# An antibody Fv against an XRE family regulator

Let's begin with the surface our binder covers: a short helix, the loop that follows it, and parts of neighbouring helices. They belong to an XRE family transcriptional regulator from Campylobacterales.

Here is the target: MNKKINNLSTDELYILIGKNVARLRSEANLSQLELSLEMGNKSPSLVSAAELYANKRKFNIAQLHKIAKILDIDISEFFKEL

And here is the starting antibody Fv: VH: QVQLQQSGAELVRPGTSVKISCKASGYDFTELIIGWVKQRPGHGLEWIGDINAKEGYANYNEKFKGKATLTADTSSSTAYMQLSSLTSEDSAVYFCATNYLLEEYWGQGTTLTVSS VL: DIQMTQSSSSFSVSLGDRTTITCKASEDIDDDLAWFQQKPGNAPRLLISGASSLETGVPSRFSGSGSGKDYTLSITSLQTEDVATYYCQQTYGDVYTFGGGTKLEIK

Predicted starting complex, target first:
């Protein structure tokens, strides 16, 4: 059991997830706009805000599932400690 | 610690442009989204838009597209809002704001007076 | 754009009383609602985020509730320092909109 992740507040967990999305997206050489369009969004607004947890904007499970498919990674990668 | 410092009050003529600055200190500017808010007496608060400092992408309230242009300069840790084709309706106090580490921070406000 | 309506523009309230301020969204905003307090000459201060989460340093006499389209800010045991204008803001859409504000005054 990874006790460090379980000790995060929900807010801190969303920050971690957002940071992992940003890292993994950058490693795949996608801009925020490119990822957003692949997700079926019209603008990078969600990705831009949720990567930073700005105003508590966050990725939900369905969105993380889409991103994992787009990046061809395991959804668990979004929960890795940084 | 964390501060947003805005440029000073402006008195300008109609039809001109103005550029308001918002300098961030005490944190990593590349982790910020800087929002901009307009407040006229009797009209409350209006969200103008925001800009992701690292990526440079700006979101705008449709009402302010063509009026406001948001930019960010990471080398100076400063966000900018340019207002064009100024009219008396642009006279207001303008605030920048950001959310950092679950806390919200606001600049002190910049008063713009557009006088004929 | 999502419209935010605060039906009352002002209240006159006695010290120590309880008051409520309402905010209605034009569509479901999934609790992505903030409440701000603003006093003349100052920037707004965030009180409540996520409809009900009290921000650090905000007195416990403030509380937020509601869901869907209908949201409420409550102030119990009103103090003199609570005299201000209160705004709701939704952050659900791509365009973040504010309510028109509710000014709270002492009788």
């Amino acid at each position: 059991m990874n006790k460090k992740i379980n000790n995060l507040s929900t807010d801190e967990l969303y920050i971690l997830i957002g940071k992992n999305v940003a890292r993994l997206r950058s490693e795949a050489n996608l801009s925020q706009l490119e990822l957003s369009l692949e997700m079926g969004n019209k603008s990078p607004s969600l990705v831009s805000a949720a990567e930073l947890y700005a105003n508590k904007r966050k990725f939900n499970i369905a969105q993380l599932h889409k991103i994992a498919k787009i990046l061809d990674i395991d959804i668990s990668e979004f929960f890795k400690e940084l | 610690q964390v501060q947003l410092q805005q440029s000073g009050a402006e008195l300008v003529r109609p039809g001109t442009s103005v550029k308001i600055s918002c300098k961030a200190s005490g944190y990593d500017f590349t982790e910020l989204i800087i929002g901009w808010v307009k407040q006229r007496p009797g009209h409350g608060l209006e969200w103008i838009g925001d800009i992701n400092a690292k990526e440079g992408y700006a979101n705008y309230n449709e009402k302010f597209k063509g009026k406001a242009t948001l930019t960010a300069d990471t080398s100076s840790s400063t966000a900018y809002m340019q207002l064009s084709s100024l009219t008396s309706e642009d006279s207001a106090v303008y605030f920048c704001a950001t959310n950092y580490l679950l806390e919200e921070y606001w600049g002190q406000g910049t008063t713009l007076t557009v006088s004929s | 754009d999502i419209q935010m309506t605060q039906s009352s523009s002002s209240f006159s309230v006695s010290l120590g009383d309880r008051t409520t301020i309402t905010c209605k969204a034009s569509e479901d905003i999934d609790d992505d609602l903030a409440w701000f307090q603003q006093k003349p000459g100052n920037a707004p201060r965030l009180l409540i985020s996520g409809a009900s989460s009290l921000e650090t340093g905000v007195p416990s006499r403030f509380s937020g509730s509601g869901s869907g389209k209908d949201y409420t800010l409550s102030i119990t045991s009103l103090q003199t320092e609570d005299v201000a204008t209160y705004y709701c803001q939704q952050t659900y859409g791509d365009v973040y909109t504010f309510g028109g504000g509710t000014k709270l005054e002492i009788k």

Nothing here has been tested at the bench; structures and binding effects alike are computed. HC and LC mark the binder's heavy and light chains, each numbered sequentially rather than by an antibody scheme. Residues without a chain label are the target's.

At the outset, the heavy chain covers Pro44 and the helix bearing Ser45, Ser48, Ala49 and Leu52. It also reaches Asp11, Ile15, Arg25, Gln32 and Tyr53. The light chain meets Ser45 and the loop residues Asn55 and Lys56. Each design is made from the best so far, the incumbent, and compared with it.

## Design 1

We mutate HC asparagine 99 to aspartate in CDR-H3 and LC glycine 93 to serine in CDR-L3. HC Asn99 only grazes Tyr53, Ala54 and Asn55, while LC Gly93 grazes Arg57.

Swap in both and we get a stronger predicted binder, our new incumbent. HC Asp99 hydrogen-bonds to the Asn55 backbone, LC Ser93 still grazes Arg57, and LC Tyr96 now packs against that arginine. A carboxylate is a good partner for a backbone NH, but we cannot divide the credit between the mutations.

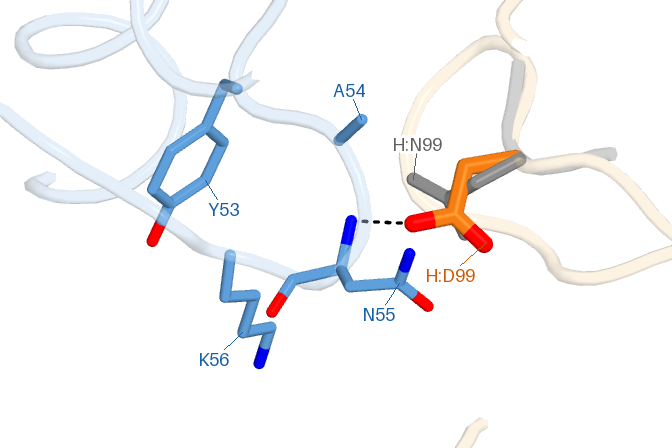
HC asparagine 99 to aspartate near Tyr53, Ala54, Asn55 and Lys56, with the old side chain gray, the new one orange and target residues blue. These views use one predicted model apiece and draw its polar contacts as dashes; a bond that most other predictions lack is treated as absent in the text.

## Design 2

Next is LC aspartate 32 to leucine, in CDR-L1, where the aspartate just brushes Lys58.

Swapped into the incumbent, this mutation boosts predicted binding, so we carry it forward. LC Leu32 packs against Lys56, and hydrogen bonds appear from LC Ser53 to Lys56 and from LC Thr91 to the Asn55 backbone. Remember that lysine has a long hydrocarbon stem, which leucine probably exploits.

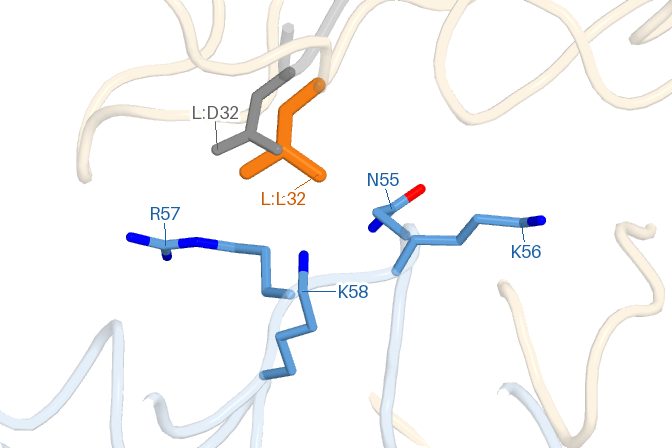
LC aspartate 32 to leucine, beside Asn55, Lys56, Arg57 and Lys58.

## Design 3

Now take LC serine 52 to threonine, at a CDR-L2 position with no lasting target contact.

This yields a binder predicted to grip about as firmly as the incumbent, which stays. The threonine finds no partner either, so its extra methyl presumably has little to affect.

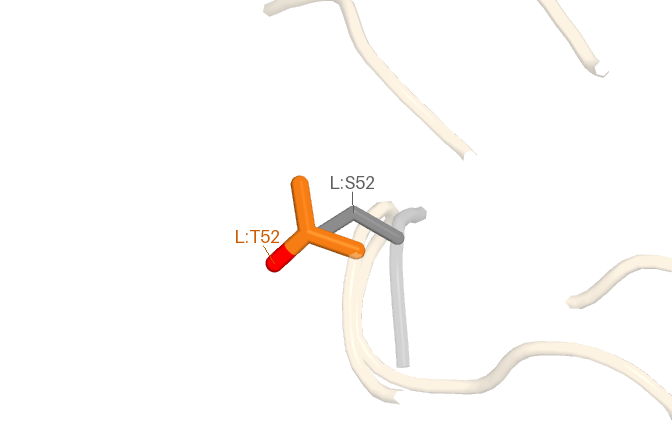
LC serine 52 to threonine, with no target residue near enough to draw.

## Design 4

We return to CDR-L3 for LC serine 93 to tryptophan. The serine lies at the fringe of Arg57.

The tryptophan seems unfavorable to predicted binding, and we keep serine. The ring makes only glancing contact with Arg57, while HC Asn59 loses its packing on Ser45 and LC Ser53 its bond to Lys56. The bulk may shift the binder without adding useful contact.

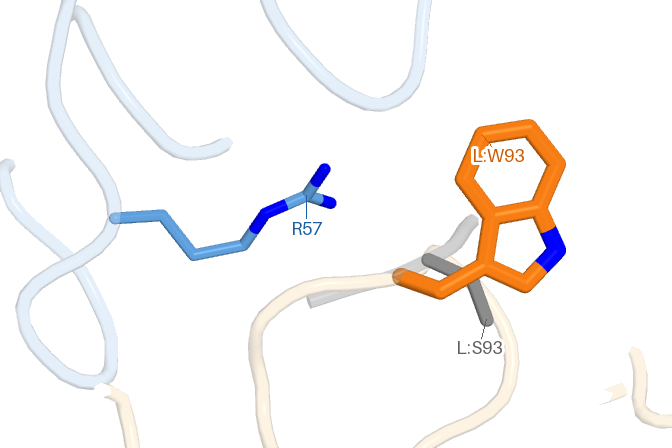
LC serine 93 to tryptophan, beside Arg57.

## Design 5

Next door, we try LC aspartate 94 to leucine. This aspartate hydrogen-bonds to Ser43 and Ser45, packs on Ser45 and forms a salt bridge with Arg57.

Predicted binding is far worse than the incumbent's, so aspartate stays. Leucine retains only the packing, and the contacts gained in design 2 disappear too. The likely lesson is that these hydroxyls and this positive charge need a polar partner.

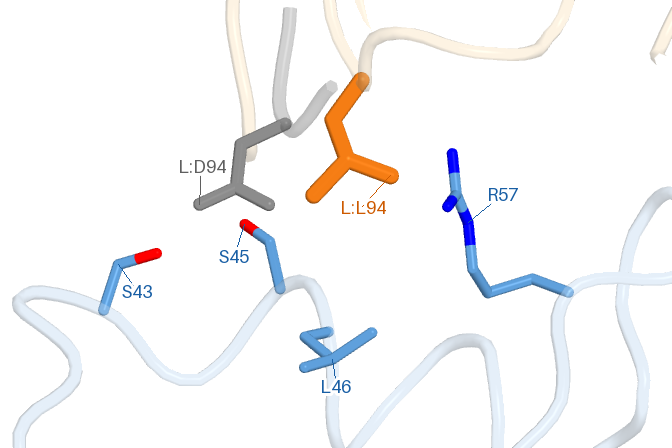
LC aspartate 94 to leucine, among Ser43, Ser45, Leu46 and Arg57.

## Design 6

Over in CDR-H2, we mutate HC asparagine 52 to aspartate. The asparagine hydrogen-bonds to Ser48.

Swap it in and the binder ends up weaker in the prediction, so we set it aside. Yet the Ser48 bond survives, and HC Asn59 gains one to Ser45. The contacts don't explain this result; perhaps a charge is costly to bury here.

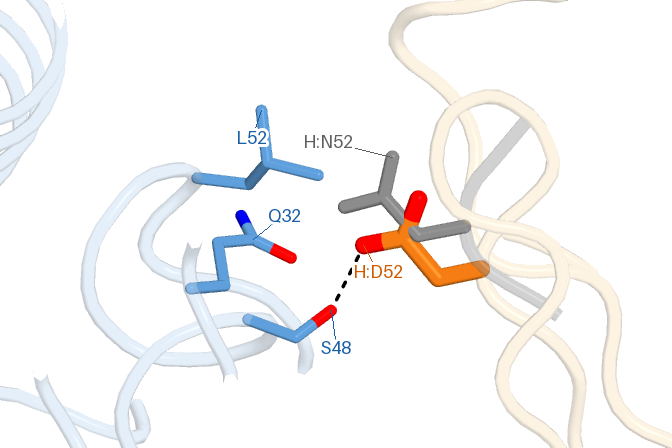
HC asparagine 52 to aspartate, near Gln32, Ser48 and Leu52.

## Design 7

At the same position, with asparagine again bonded to Ser48, we try HC asparagine 52 to alanine.

Placed in the incumbent, this mutation leaves predicted binding essentially unaltered, and we retain asparagine. Alanine merely brushes Ser48. HC Glu55 gains packing on Ser31 and a bond to the Gln32 backbone, while HC Lys54 approaches the like-charged Arg25. The Ser48 bond appears dispensable, or at least replaceable.

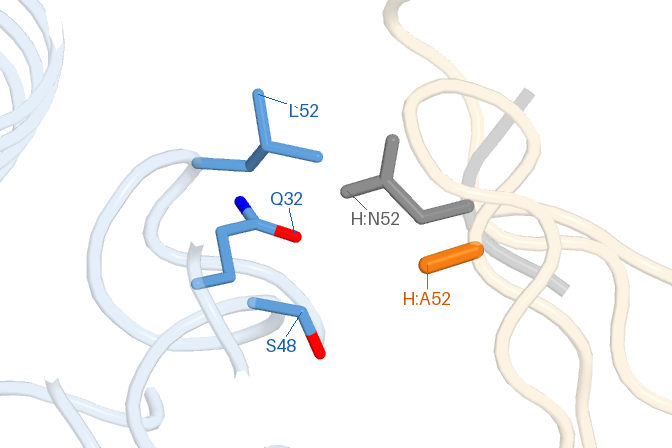
HC asparagine 52 to alanine, near Gln32, Ser48 and Leu52.

## Design 8

Consider LC tyrosine 96 to tryptophan, in CDR-L3. The tyrosine rests against Arg57.

The resulting binder is predicted to grip far less firmly, so tyrosine remains. Tryptophan only skims Asn55 and Arg57, and the LC Thr91 backbone loses its bond to Arg57, although HC Asn52 gains one to Gln32. The larger ring probably fits this space poorly.

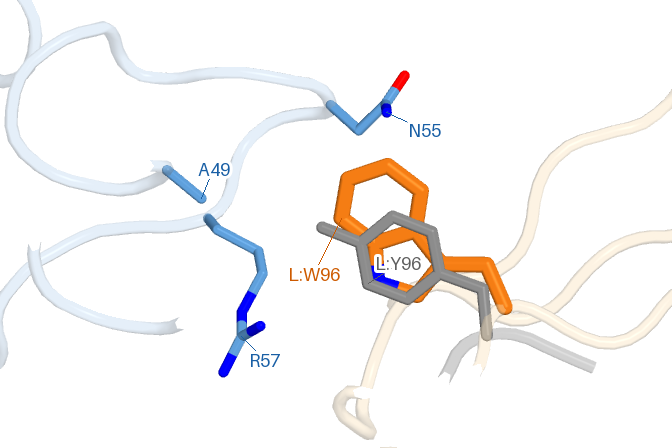
LC tyrosine 96 to tryptophan, near Ala49, Asn55 and Arg57.

## Design 9

In CDR-H1, we try HC leucine 32 to arginine. The leucine has no persistent contact with the target.

This seems of little consequence for predicted binding, and the incumbent stands. Arginine hydrogen-bonds to the Leu52 backbone, but HC Asp99 stops packing on Asn55. Gain and loss may simply cancel.

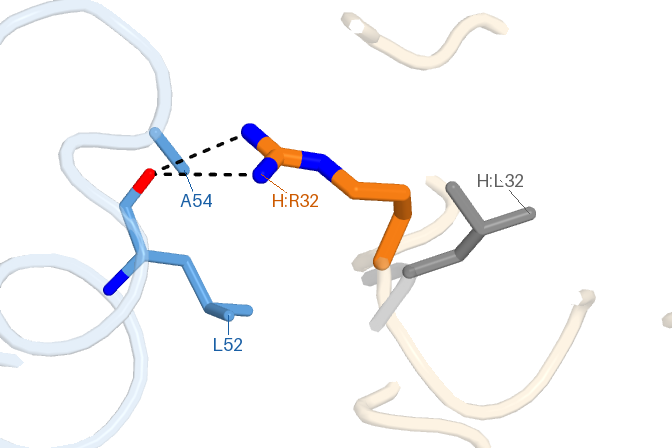
HC leucine 32 to arginine, near the target's Leu52 and Ala54.

## Design 10

Here we pair LC serine 49 to lysine with LC tyrosine 96 to asparagine. The serine, a framework residue, packs on Lys56, and the tyrosine on Arg57.

Binding is computed to be worse than the incumbent's, so neither is kept. LC Lys49 still packs on Lys56, but LC Asn96 loses steady contact. The LC Ser53 bond to Lys56 and the LC Thr91 bond to Asn55 vanish, while HC Asn59 trades packing on Ser45 for a hydrogen bond. Charge repulsion, the missing ring, or both could be responsible.

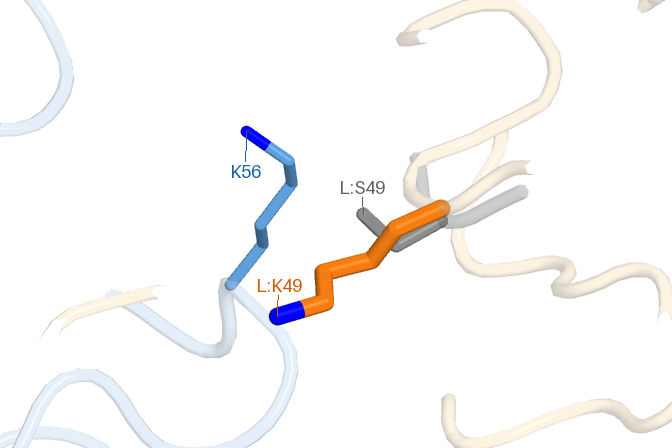
LC serine 49 to lysine, beside Lys56.

## Design 11

In CDR-H3, we combine HC leucine 102 to serine with HC glutamate 104 to threonine. The leucine packs against Asp11, Ile15 and Tyr53; the glutamate brushes Asn55.

Swap these in and we have a weaker predicted binder, which we drop. HC Ser102 only grazes Asp11 and Lys56, HC Thr104 has no steady partner, and LC Ser53 releases Lys56. Lost hydrophobic packing is a plausible cause, though neither mutation is tested alone.

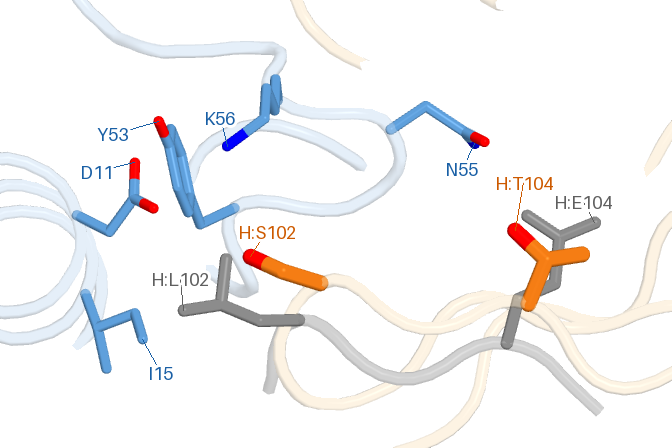
HC leucine 102 to serine and glutamate 104 to threonine, with Asp11, Ile15, Tyr53, Asn55 and Lys56.

## Design 12

Still in CDR-H3, we make HC tyrosine 100 to proline. The tyrosine makes no sustained target contact.

Introduced into the incumbent, this mutation improves predicted binding, and we adopt it. Proline has no steady contact either, but HC Leu102 exchanges Ile15 for Lys56, and LC Tyr96 adds packing on Asn55. Proline restricts the backbone, so it may hold the loop in a useful shape.

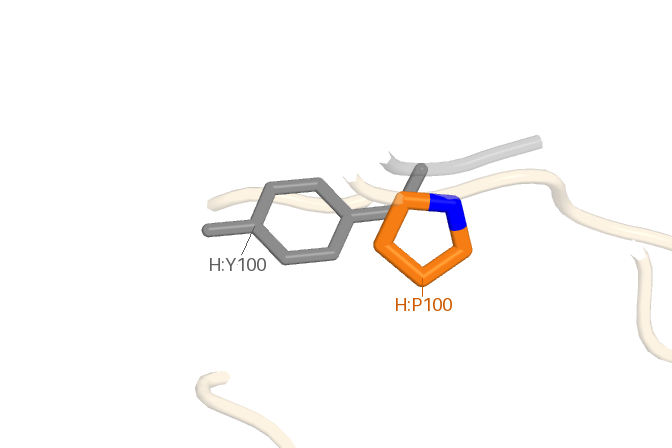
HC tyrosine 100 to proline, with no target residue within drawing range.

## Design 13

Now comes LC leucine 32 to glutamate. The leucine lies against Lys56.

This gives a binder expected to hold on far less firmly, so leucine stays. Glutamate only skims Lys56, Arg57 and Lys58, forming no salt bridge. LC Ser53 loses its Lys56 bond, though HC Ile33 gains packing on Ala49. Both acids have now trailed leucine, suggesting that nonpolar packing matters more here than opposite charge.

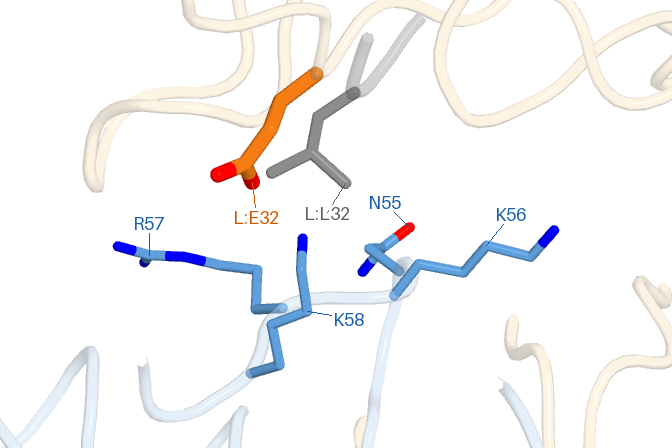
LC leucine 32 to glutamate, beside Asn55, Lys56, Arg57 and Lys58.

## Design 14

We couple HC glutamate 31 to aspartate, in CDR-H1, with LC tyrosine 96 to leucine. The glutamate grazes Leu52; the tyrosine packs on Asn55 and Arg57.

The pair appears unfavorable to computed binding and is not retained. HC Asp31 still grazes Leu52, but LC Leu96 only brushes Asn55, and the LC Thr91 backbone lets go of Arg57. Losing tyrosine's fit is the likelier cause, although the pairing prevents a firm assignment.

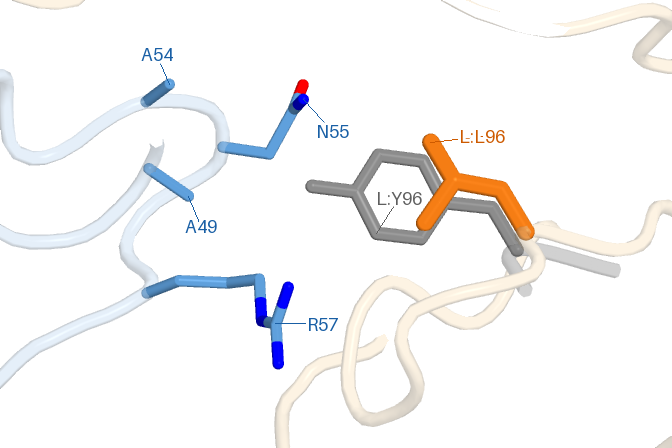
LC tyrosine 96 to leucine, near Ala49, Ala54, Asn55 and Arg57.

## Design 15

We revisit CDR-H3 with HC aspartate 99 to glutamine. The aspartate packs on Ala54 and Asn55 and bonds to the Asn55 backbone.

Predicted binding falls below the incumbent's, so we keep aspartate. Glutamine only grazes both residues. HC Leu101 also leaves Ile15, and HC Leu102 and LC Ser53 lose Lys56. Neither amide tried here makes the backbone bond, which suggests a preference for the short carboxylate.

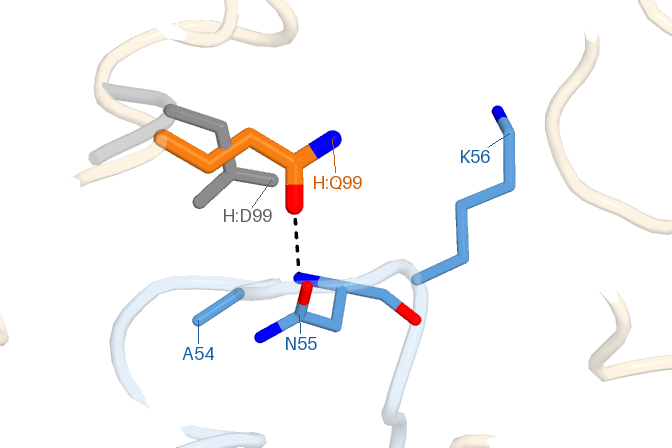
HC aspartate 99 to glutamine, beside Ala54, Asn55 and Lys56.

## Design 16

Take HC tyrosine 57 to serine together with LC tyrosine 92 to phenylalanine. The first, in CDR-H2, packs on Pro44; the second, in CDR-L3, bonds to Arg57 through its backbone.

Swap in both and the predicted binder is far weaker, leaving the incumbent in place. No reliable bound arrangement emerges, so we cannot read new contacts. Phenylalanine could in principle keep a backbone bond, which casts suspicion on the lost ring at Pro44, but that remains a guess.

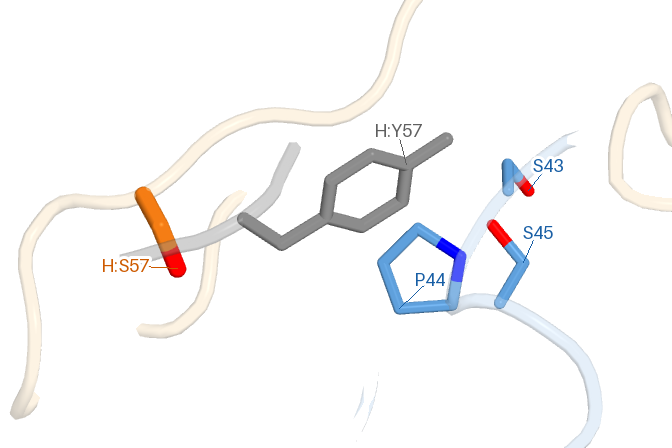
HC tyrosine 57 to serine, near Ser43, Pro44 and Ser45.

## Design 17

In CDR-H2, we try HC glutamate 55 to aspartate. The glutamate packs against Gln32.

Swapped into the incumbent, this mutation severely impairs predicted binding, and glutamate stays. Aspartate hardly reaches Gln32, and LC Asp94 loses its bond to Ser45, although HC Asn52 gains one to Gln32. The charge is unchanged, so reach probably matters.

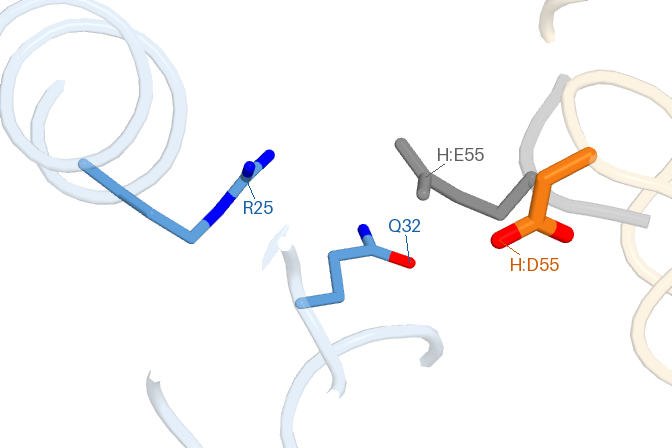
HC glutamate 55 to aspartate, near Arg25 and Gln32.

## What this target wants

Our best binder is design 12: VH: QVQLQQSGAELVRPGTSVKISCKASGYDFTELIIGWVKQRPGHGLEWIGDINAKEGYANYNEKFKGKATLTADTSSSTAYMQLSSLTSEDSAVYFCATDPLLEEYWGQGTTLTVSS VL: DIQMTQSSSSFSVSLGDRTTITCKASEDIDDLLAWFQQKPGNAPRLLISGASSLETGVPSRFSGSGSGKDYTLSITSLQTEDVATYYCQQTYSDVYTFGGGTKLEIK

It carries HC Asp99, HC Pro100, LC Leu32 and LC Ser93. It is predicted to bind far better than the starting Fv, with a confidently modelled interface.

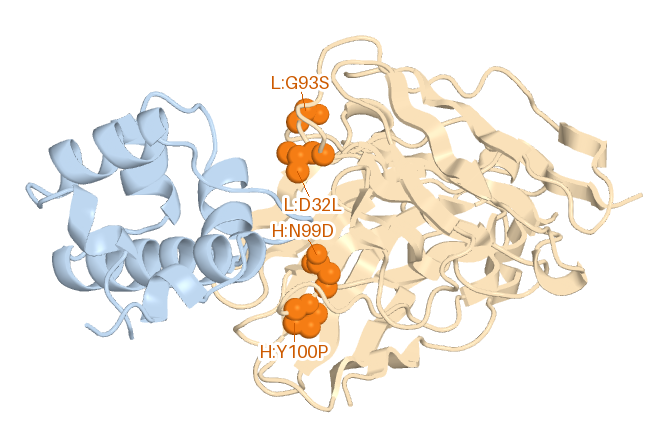
The final complex, target pale blue and binder pale orange, with side chains that differ from the start as orange spheres.

So what do the predictions favor? Along the loop from Ala54 to Arg57, they favor a short acid at HC 99 for the Asn55 backbone, leucine at LC 32 against Lys56, and tyrosine at LC 96 against Asn55 and Arg57. Aspartate at LC 94 links Ser45 and Arg57, with LC Ser49, Ser53, Thr91 and Tyr92 adding hydrogen bonds to the loop.

Elsewhere, they favor glutamate's length at HC 55 and proline at HC 100. The ring at HC 57 and leucine at HC 102 look worth keeping, though that evidence comes from paired mutations.

They disfavor acids at LC 32 and HC 52, tryptophan at LC 93 or 96, and leucine at LC 94. On this positively charged loop, a binder is expected to do best with acids where they make specific bonds and close packing along the lysine and arginine side chains.